# Reading an Interface: A Small Helical Binder on MraZ

Target, the bacterial transcriptional regulator MraZ: MEFQGVYYNSIDAKGRASIPARFREQLKELSEDDTLIVTQDRSGIVAYPVSEWNSFLAKFAQLPNDQFREDLYFTTVTPATHCTFDKQGRIQLPQSLREYCQLDTDGVRDVVIVGGARKIQIWNKTRYLEMLAEAEQRQVEARQKRIDLGL

Starting binder, 68 residues: SRPRRAFEEFRENFEEFEEAAEENGGASERLFDSFEISLEIFRGIMPPEYAEAFEDMERRLRRLREAQ

The two are predicted to dock like this:
Amino acid sequence: MEFQGVYYNSIDAKGRASIPARFREQLKELSEDDTLIVTQDRSGIVAYPVSEWNSFLAKFAQLPNDQFREDLYFTTVTPATHCTFDKQGRIQLPQSLREYCQLDTDGVRDVVIVGGARKIQIWNKTRYLEMLAEAEQRQVEARQKRIDLGL
Amino acid sequence: SRPRRAFEEFRENFEEFEEAAEENGGASERLFDSFEISLEIFRGIMPPEYAEAFEDMERRLRRLREAQ
């Protein structure tokens, strides 16, 4: 399952994010629920289809009891929230996750919704553009590596 | 505490799920599985004073699942 695309949008005054129709259509084509599991990630907010989240939890249960597992538990597993689409294709982002991503600090906030492998990312737009600019800079410096890999 | 806040948000999320499932006449098995696993996760980290809350939520989840 691959969600592809970058969508510039905003959360509304209630903290709702509009999930792109393309992604919602893909969920239906795969017989997924109208619910995403939303949690925090280094990019900000990540949204999983229910089947992918259940798979994540099954793999998590198999991890050895070490610092990596404990950190993953508190940063990703415990903040996870089930978010069901409303009639307009929006999900209500939990306040704790909006605070984590510095959304809602000035009212209605700009976001970037990015498709990924088996998950969707929701970025604070300023953070996304900063990340993108830094990545573009590194790609200029990494020109030889791309040539060597035939990319 | 972060576990307490996360659990309280989960309780609210669980209640919203219950309401939606009742209004819609059910929910998918995957959603029931997801909430069941989440309950087990929180049971492992919350102090014993939450035991009655878990028992209540587990009973409610089972009854809701069986009713569909």
């Amino acid at each position: 399952m691959e969600f592809q695309g970058v969508y510039y949008n905003s959360i509304d005054a209630k903290g709702r994010a509009s999930i792109p129709a393309r992604f919602r259509e893909q969920l239906k084509e795969l017989s997924e629920d109208d619910t995403l599991i939303v949690t925090q990630d280094r990019s900000g907010i990540v949204a999983y289809p229910v089947s992918e989240w259940n798979s994540f939890l099954a793999k998590f249960a198999q991890l050895p009891n070490d610092q990596f597992r404990e950190d993953l538990y508190f940063t990703t597993v415990t903040p996870a929230t089930h978010c069901t689409f409303d009639k307009q294709g929006r999900i209500q982002l939990p306040q704790s996750l909006r605070e984590y991503c510095q959304l809602d600090t000035d009212g209605v906030r700009d976001v970037v919704i990015v498709g990924g492998a088996r998950k969707i990312q929701i970025w604070n737009k300023t953070r996304y553009l900063e990340m993108l600019a830094e990545a573009e800079q590194r790609q200029v410096e990494a020109r030889q590596k791309r040539i060597d890999l035939g990319l | 505490s972060r576990p307490r806040r996360a659990f309280e948000e989960f309780r609210e999320n669980f209640e919203e799920f219950e309401e939606a499932a009742e209004e819609n006449g059910g929910a998918s098995e995957r959603l029931f599985d997801s909430f069941e696993i989440s309950l087990e996760i929180f049971r492992g980290i919350m102090p014993p004073e939450y035991a009655e809350a878990f028992e209540d939520m587990e009973r409610r989840l089972r009854r809701l699942r069986e009713a569909q």

## The site

MraZ is a conserved bacterial DNA-binding protein that regulates genes for cell division and cell wall synthesis. The structures and outcomes in these notes are all computed, not measured, so real binding could turn out differently.

The target's site mixes two characters. Its helices offer a nonpolar, largely aromatic surface: L57, F60, Y73, F74 and V77. Around this lie more polar features: the loop S31, E32 and D33, the helix residue N54, and the strand residues T81 and H82. The binder meets the site mainly with helix 1 (through residue 13) and helix 2 (from residue 30 to 45).

Each trial tests one or two swaps against the incumbent, the best design so far. Pause after each swap and guess what it does.

## Positions 46, 2, 37 and 5

Trial 1 makes the swap M46→L, in the binder's loop just after helix 2. M46 has no steady contact with the target. The way I see it, M46→L is a predicted non-event for binding. L46 makes no steady contact either, and trading one nonpolar side chain for another away from the target would be expected to change little. The starting binder remains the incumbent.

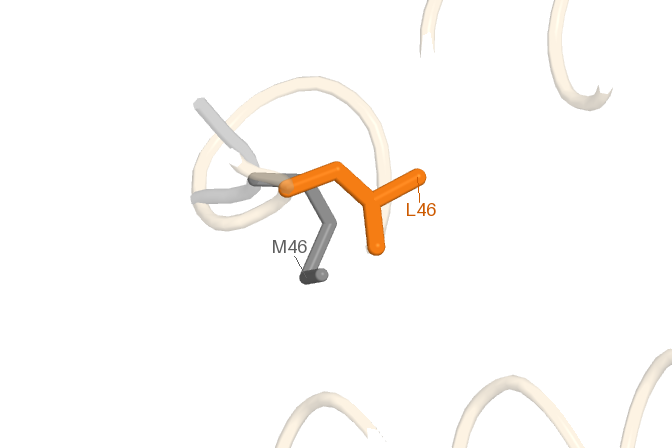
Close-up of M46→L, old side chain gray and new one orange, with no target residue (blue) close enough to be drawn. Each close-up shows one of several predicted models, with close polar atoms joined by dashes; only those that persist from model to model count as bonds in the text.

Trial 2 pairs R2→E, near the start of helix 1, with I37→F, in helix 2. R2 has only marginal contact with the target's Q40 and F74, while the binder's I37 sits against L57. If you make both swaps in this binder, predicted binding to the target stays put. F37 still covers L57, E2 finds no steady partner, I41 gains contact with T78, and N13 loses its hydrogen bond to the H82 side chain. Position 37 probably tolerates the ring because it stays nonpolar. The incumbent stands.

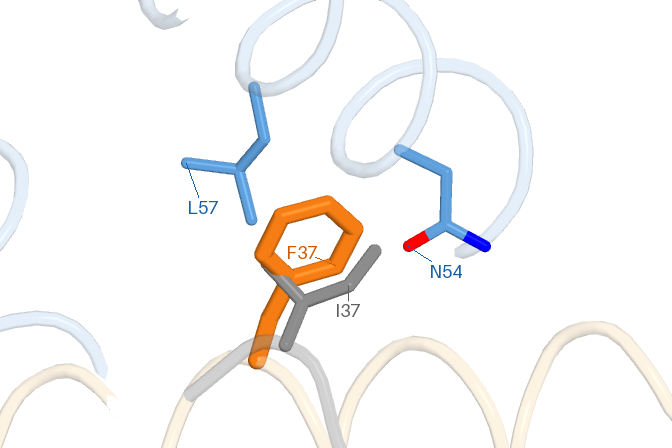
Close-up of I37→F, with target residues N54 and L57.

Trial 3 swaps R5→Y, in helix 1. R5 touches the target's S96 and forms a salt bridge with E99. It is binding to the target that is assessed for the R5→Y variant; it is predicted to bind as strongly as the incumbent, which stays. Y5 has no steady contact, so the salt bridge disappears without a predicted cost. It probably contributed little.

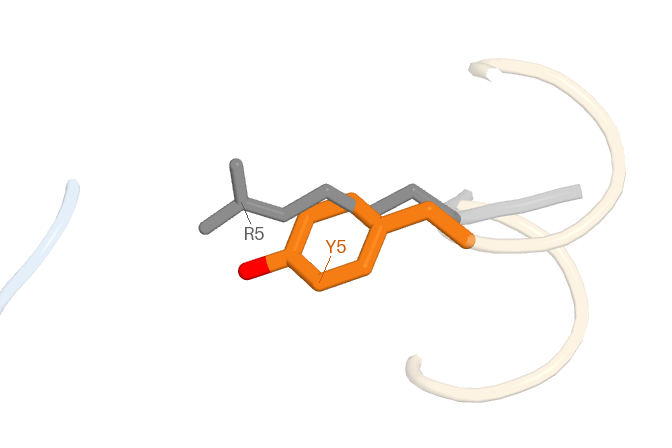
Close-up of R5→Y, the old binder laid onto the new pose, with no target residue close enough to be drawn.

## Helix 2, between R30 and I41

Trial 4 makes two swaps in helix 2, F35→V and I41→A. F35 lies against the target's H82. I41 touches Y73 and V77, and its backbone hydrogen-bonds to Y73. The way I see it, F35→V with I41→A is a predicted loss for binding, and the incumbent stays. The modelled pose is too uncertain to read new contacts from. Both swaps shrink a nonpolar side chain, so lost nonpolar contact is a reasonable suspicion, but the trial cannot say which swap matters.

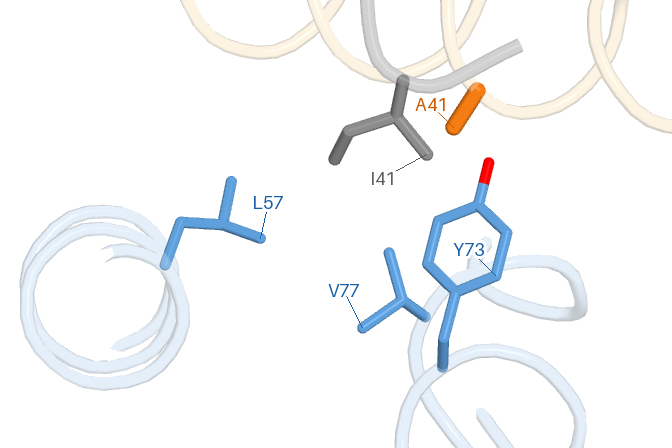
Close-up of I41→A, with target residues L57, Y73 and V77.

Trial 5 returns to position 41 alone, with I41→L. The old contacts are those just described, to Y73 and V77. If you make I41→L in this binder, predicted binding to the target goes up, and the variant becomes the incumbent. L41 now rests against F60, and the listed contacts with Y73 and V77 are gone. The contacts alone do not explain the gain. Leucine and isoleucine match in size and polarity, so side-chain shape is the likeliest difference.

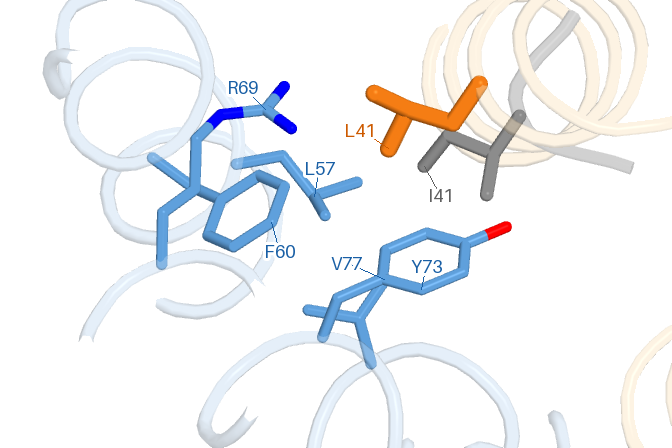
Close-up of I41→L, with target residues L57, F60, R69, Y73 and V77.

Trial 6 swaps R30→S, at the start of helix 2. R30 is busy: its side chain hydrogen-bonds to the backbone of the target's S31, forms salt bridges with E32 and D33, and touches V50 and S51, while its own backbone hydrogen-bonds to N54. It is binding to the target that is assessed for the R30→S variant; it is predicted to bind less strongly than the incumbent, which stays. S30 keeps only the backbone bond to N54, though nearby S28 gains contact with E32. The likely cost is a long, positive side chain lost beside two acids.

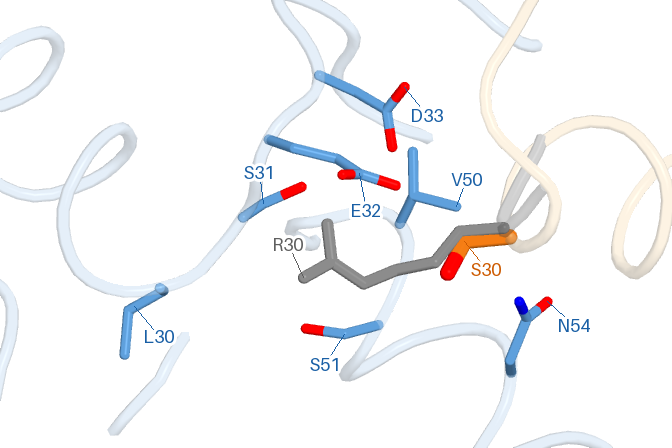
Close-up of R30→S, with target residues L30, S31, E32, D33, V50, S51 and N54.

## From T81 across to N54 and the S31 loop

Trial 7 swaps E9→H, in helix 1. E9 is only marginally in contact with the target's S96. The way I see it, E9→H is a large predicted gain for binding, and it is carried forward into a new incumbent. H9 touches T81 and hydrogen-bonds to it. Elsewhere, R2 settles against F74, S34 gains a hydrogen bond to N54, and I37 touches N54. A plausible reason is that histidine's ring can both make contact and hydrogen-bond where glutamate did little.

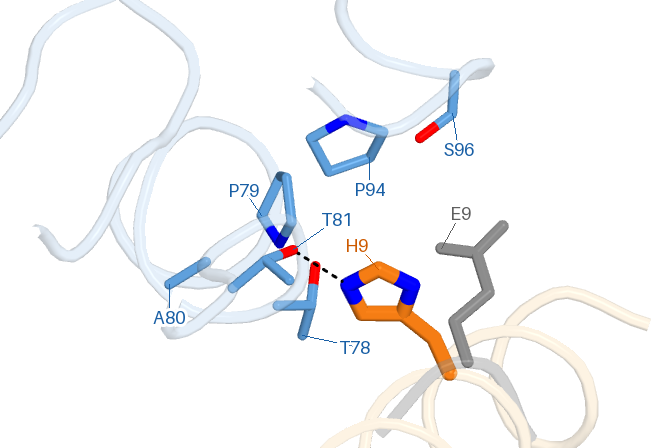
Close-up of E9→H, with target residues T78, P79, A80, T81, P94 and S96.

Trial 8 swaps S34→F, in helix 2. S34 hydrogen-bonds to the target's N54 and H82 and also lies against H82. If you make S34→F in this binder, predicted binding to the target goes down by a large margin, and the incumbent stays. F34 reaches the target's I37, W53 and A80 instead. F17 and L31 gain contact with H82, and L41 gains a backbone hydrogen bond to Y73, but R2 loses F74, H9 no longer rests against T81, and R30 loses its salt bridge with E32. New nonpolar contact probably cannot repay the polar bonds lost with serine.

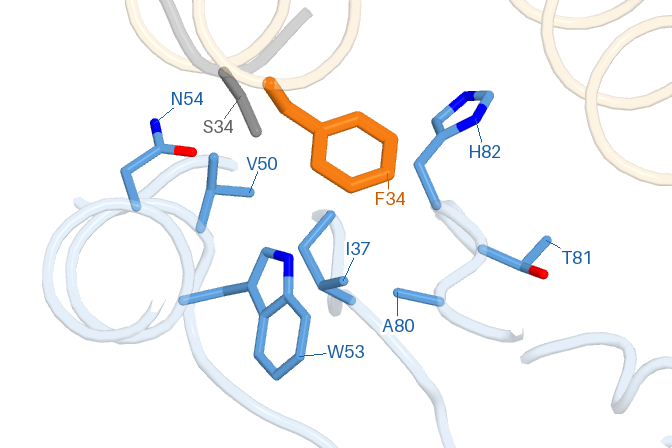
Close-up of S34→F, with target residues I37, V50, W53, N54, A80, T81 and H82.

Trial 9 pairs R30→Y with I45→V, both in helix 2. R30 holds the S31 backbone, E32, D33, V50, S51 and N54 as in trial 6; I45 touches the target's Y73. It is binding to the target that is assessed for the double variant; it is predicted to bind far less strongly than the incumbent, which stays. Y30 still touches V50 and S51 and keeps the backbone bond to N54, but the side-chain bonds to S31, E32 and D33 are gone. V45 still touches Y73. Loss of the positive charge at 30 is a likely contributor, though the swaps are not separated.

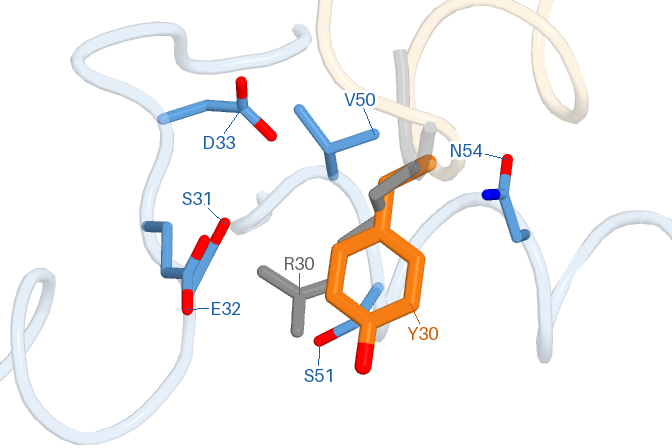
Close-up of R30→Y, with target residues S31, E32, D33, V50, S51 and N54.

## Around H82

Trial 10 pairs N13→K, in helix 1, with F35→V, in helix 2. N13 touches the target's T81 and H82 and hydrogen-bonds to both the backbone and the side chain of H82. F35 lies against H82 too. The way I see it, N13→K with F35→V is a large predicted loss for binding, and the incumbent stays. K13 grazes T81 and V35 grazes H82. L31 gains contact with H82, while R2 loses F74, A6 loses T78 and H9 loses its hydrogen bond to T81. Both swaps weaken the hold on H82, so the blame cannot be divided.

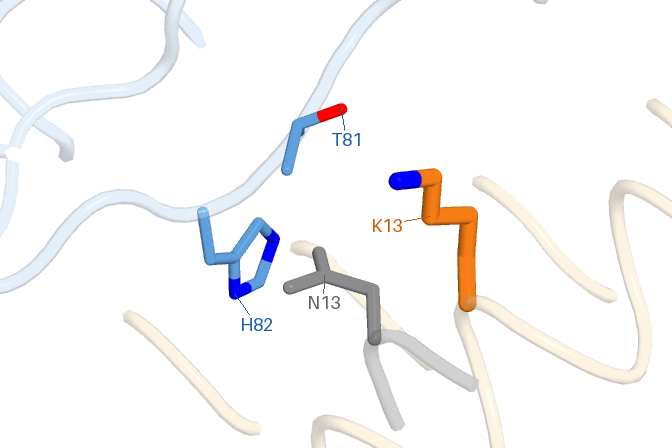
Close-up of N13→K, with target residues T81 and H82.

Trial 11 tests position 35 alone, with F35→M. F35's partner is again the target's H82. If you make F35→M in this binder, predicted binding to the target goes down by a large margin, and the incumbent stays. M35 still touches H82. H9 trades contact with T81 for P79, F42 gains T78, N13 loses its packing against H82, and I37 loses N54. Since methionine is also nonpolar, the aromatic ring is probably what the histidine misses.

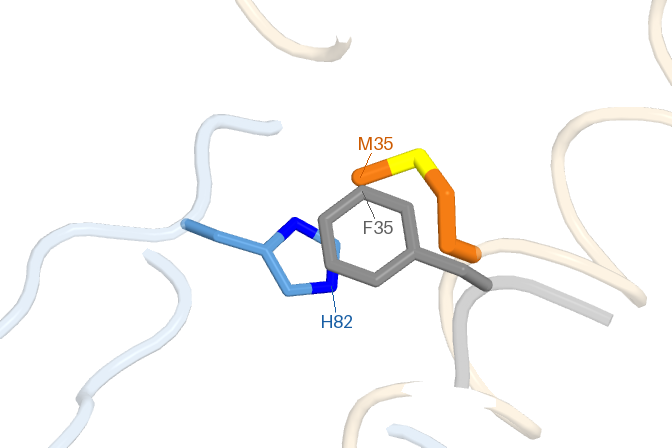
Close-up of F35→M, with target residue H82.

Trial 12 pairs N13→D, in helix 1, with I45→M, in helix 2. N13 makes the T81 and H82 contacts described above, and I45 touches Y73. It is binding to the target that is assessed for the double variant; it is predicted to bind more strongly than the incumbent, and both swaps carry forward. D13 keeps every listed contact of N13. M45 touches F60 and R69 as well as Y73, while H9 loses contact with T81 and R30 with V50. The longer, flexible methionine may help, as may the acid beside a histidine, but neither swap can claim the credit alone.

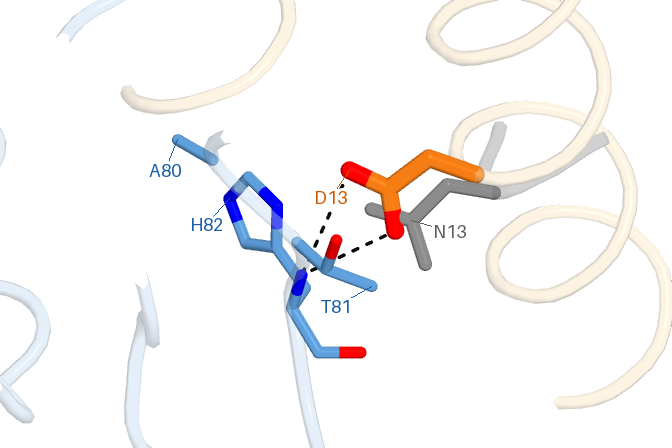
Close-up of N13→D, with target residues A80, T81 and H82.

## Helix 2, from R30 to F42

Trial 13 swaps L31→F. L31 nestles among the target's D33, T35 and V50. The way I see it, L31→F is a large predicted loss for binding, and the incumbent stays. F31 touches T35 and H82 but gives up D33 and V50. Next door, R30 gains E32 and V50 and loses S51. The bulkier ring probably does not fit where leucine did.

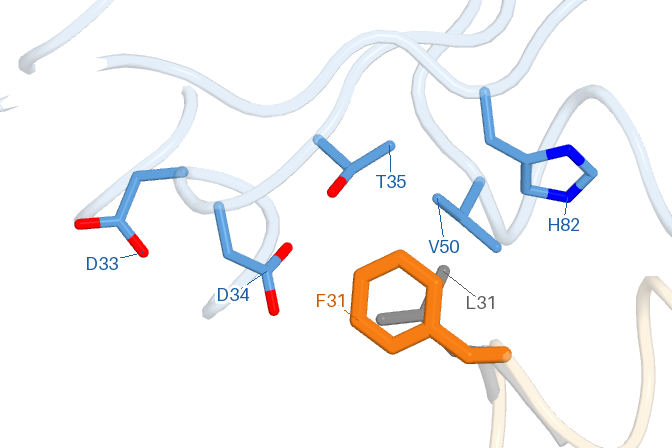
Close-up of L31→F, with target residues D33, D34, T35, V50 and H82.

Trial 14 swaps F42→H. F42 lies against the target's Y73 and V77. If you make F42→H in this binder, predicted binding to the target stays put, and so does the incumbent. H42 touches Y73 and T78 and hydrogen-bonds to Y73. R30 regains V50, while M45 loses F60 and R69. The new hydrogen bond may offset the nonpolar contact given up.

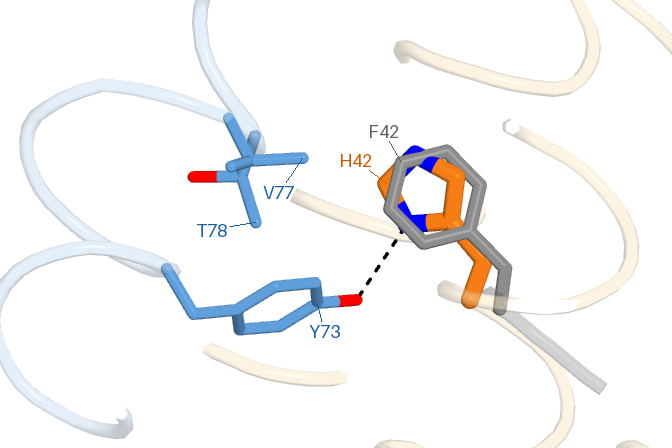
Close-up of F42→H, with target residues Y73, V77 and T78.

Trial 15 pairs R30→S with F42→W. In this incumbent R30 hydrogen-bonds to the backbone of the target's S31, touches S51, and bonds to N54 through its own backbone; F42 touches Y73 and V77. It is binding to the target that is assessed for the double variant; it is predicted to bind far less strongly than the incumbent, which stays. S30 keeps only the backbone bond, and W42 touches T78 alone. R30→S was already costly by itself in trial 6; the larger tryptophan may add to the loss, but it is not tested separately.

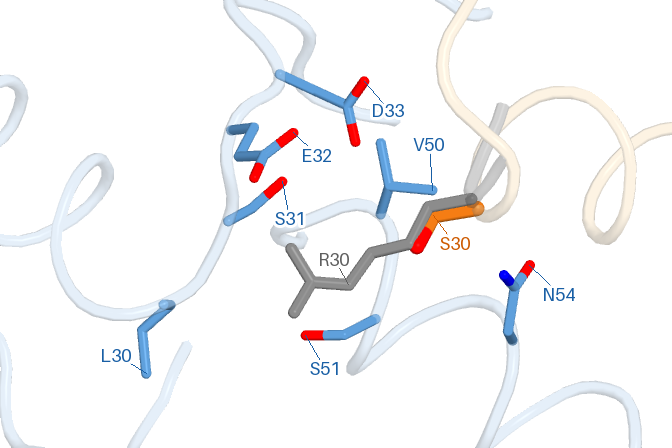
Close-up of R30→S, with target residues L30, S31, E32, D33, V50, S51 and N54.

## Positions 41, 30, 33 and 13

Trial 16 swaps L41→H, in helix 2. L41 rests against the target's F60. The way I see it, L41→H is a large predicted loss for binding, and the incumbent stays. H41 touches F60 and A61, while M45 loses F60 and R69. M45 lost the same contacts in trial 14 without a predicted cost, so they are a poor explanation. More likely, a polar ring suits this nonpolar spot badly.

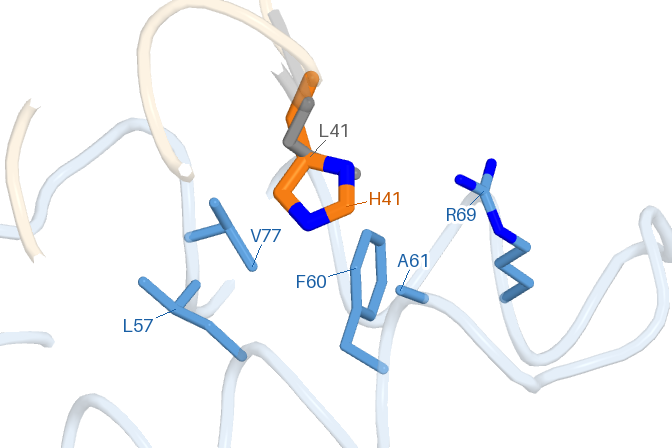
Close-up of L41→H, with target residues L57, F60, A61, R69 and V77.

Trial 17 pairs R30→S with D33→N, both in helix 2. R30 has the contacts listed in trial 15, and the binder's D33 only brushes the target's N54. If you make both swaps in this binder, predicted binding to the target goes down, and the incumbent stays. S30 touches V50 and keeps its backbone bond to N54; N33 brushes N54 just as D33 did. The lost arginine is the likelier cause, given trial 6, but the part played by N33 is not isolated.

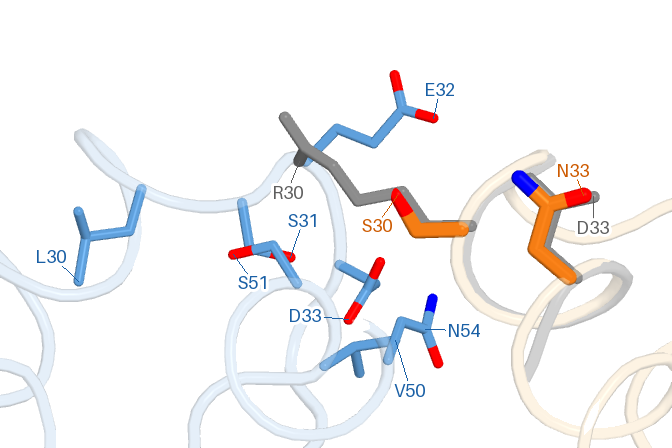
Close-up of R30→S and D33→N, with target residues L30, S31, E32, D33, V50, S51 and N54.

Trial 18 pairs D13→E, in helix 1, with E66→A, in helix 3. D13 touches the target's T81 and H82 and hydrogen-bonds to the backbone and side chain of H82; E66 has no steady contact. It is binding to the target that is assessed for the double variant; it is predicted to bind less strongly than the incumbent, which stays. E13 keeps both hydrogen bonds and T81 but no longer lies against H82. H9 gains contact with T81 and loses a hydrogen bond to the backbone of P79. A66 still touches nothing steadily. The charge at 13 is unchanged, so glutamate's extra length is the likelier problem, though E66→A is not ruled out.

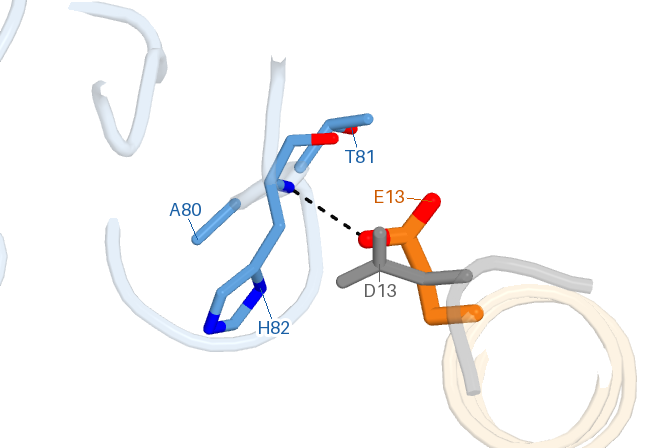
Close-up of D13→E, with target residues A80, T81 and H82.

Trial 19 swaps L41→Y, again in helix 2, where L41 rests against the target's F60. The way I see it, L41→Y is a large predicted loss for binding, and the incumbent stays. Y41 still touches F60, and M45 again loses F60 and R69. Tyrosine is bulkier than leucine and carries a polar hydroxyl, and either could spoil the fit.

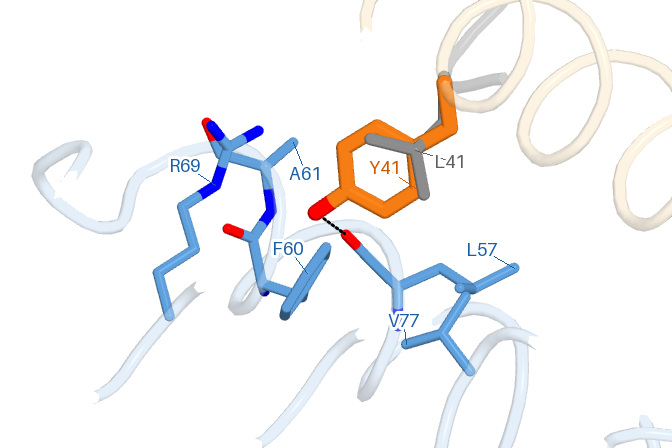
Close-up of L41→Y, with target residues L57, F60, A61, R69 and V77.

## The complete interface

The best design overall is the one from trial 12. It carries E9→H, N13→D, I41→L and I45→M, and it is predicted to bind far more strongly than the starting binder.

Final binder: SRPRRAFEHFREDFEEFEEAAEENGGASERLFDSFEISLELFRGMMPPEYAEAFEDMERRLRRLREAQ

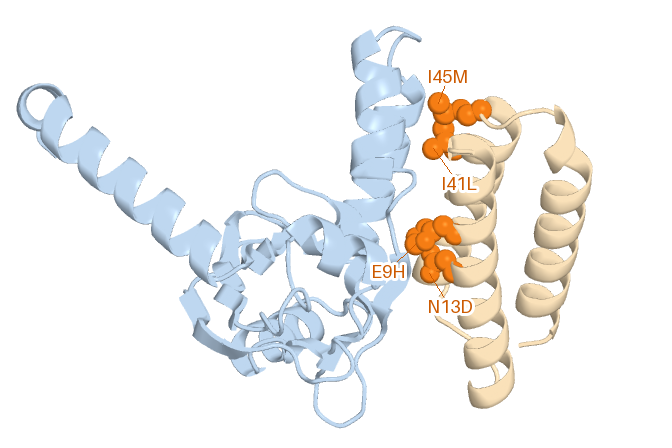
The whole final complex, target pale blue and binder pale orange, with the side chains that differ from the start as orange spheres.

## What this target wants from a binder

The predictions favor a binder that treats the two characters of the site differently. Against the target's H82, they favor an aromatic side chain at 35, a small polar one at 34, and a short one that can hydrogen-bond at 13. Aspartate at 13 appears in the best design, but its gain came together with methionine at 45, and the losses with lysine and glutamate also came in pairs. Histidine at 9, tested alone, is strongly favored beside T81.

Toward the loop at S31, the predictions favor arginine at 30: serine there is predicted to cost binding by itself, and every pair that removes the arginine loses too. Leucine is preferred over phenylalanine at 31.

On the nonpolar surface, position 41 is exacting. Leucine beats isoleucine, while histidine and tyrosine are heavily penalized even though both still touch F60. Touching the right residue is therefore not enough; size and polarity must suit the spot too. Positions 37 and 42 look more forgiving, since phenylalanine at 37 (tested with R2→E) and histidine at 42 leave predicted binding unchanged.

The predictions advise against bulk at 34, loss of the ring at 35, and polar rings at 41. They also suggest spending little effort on positions 5 and 46, where the swaps tried change nothing, even when one of them gives up a salt bridge.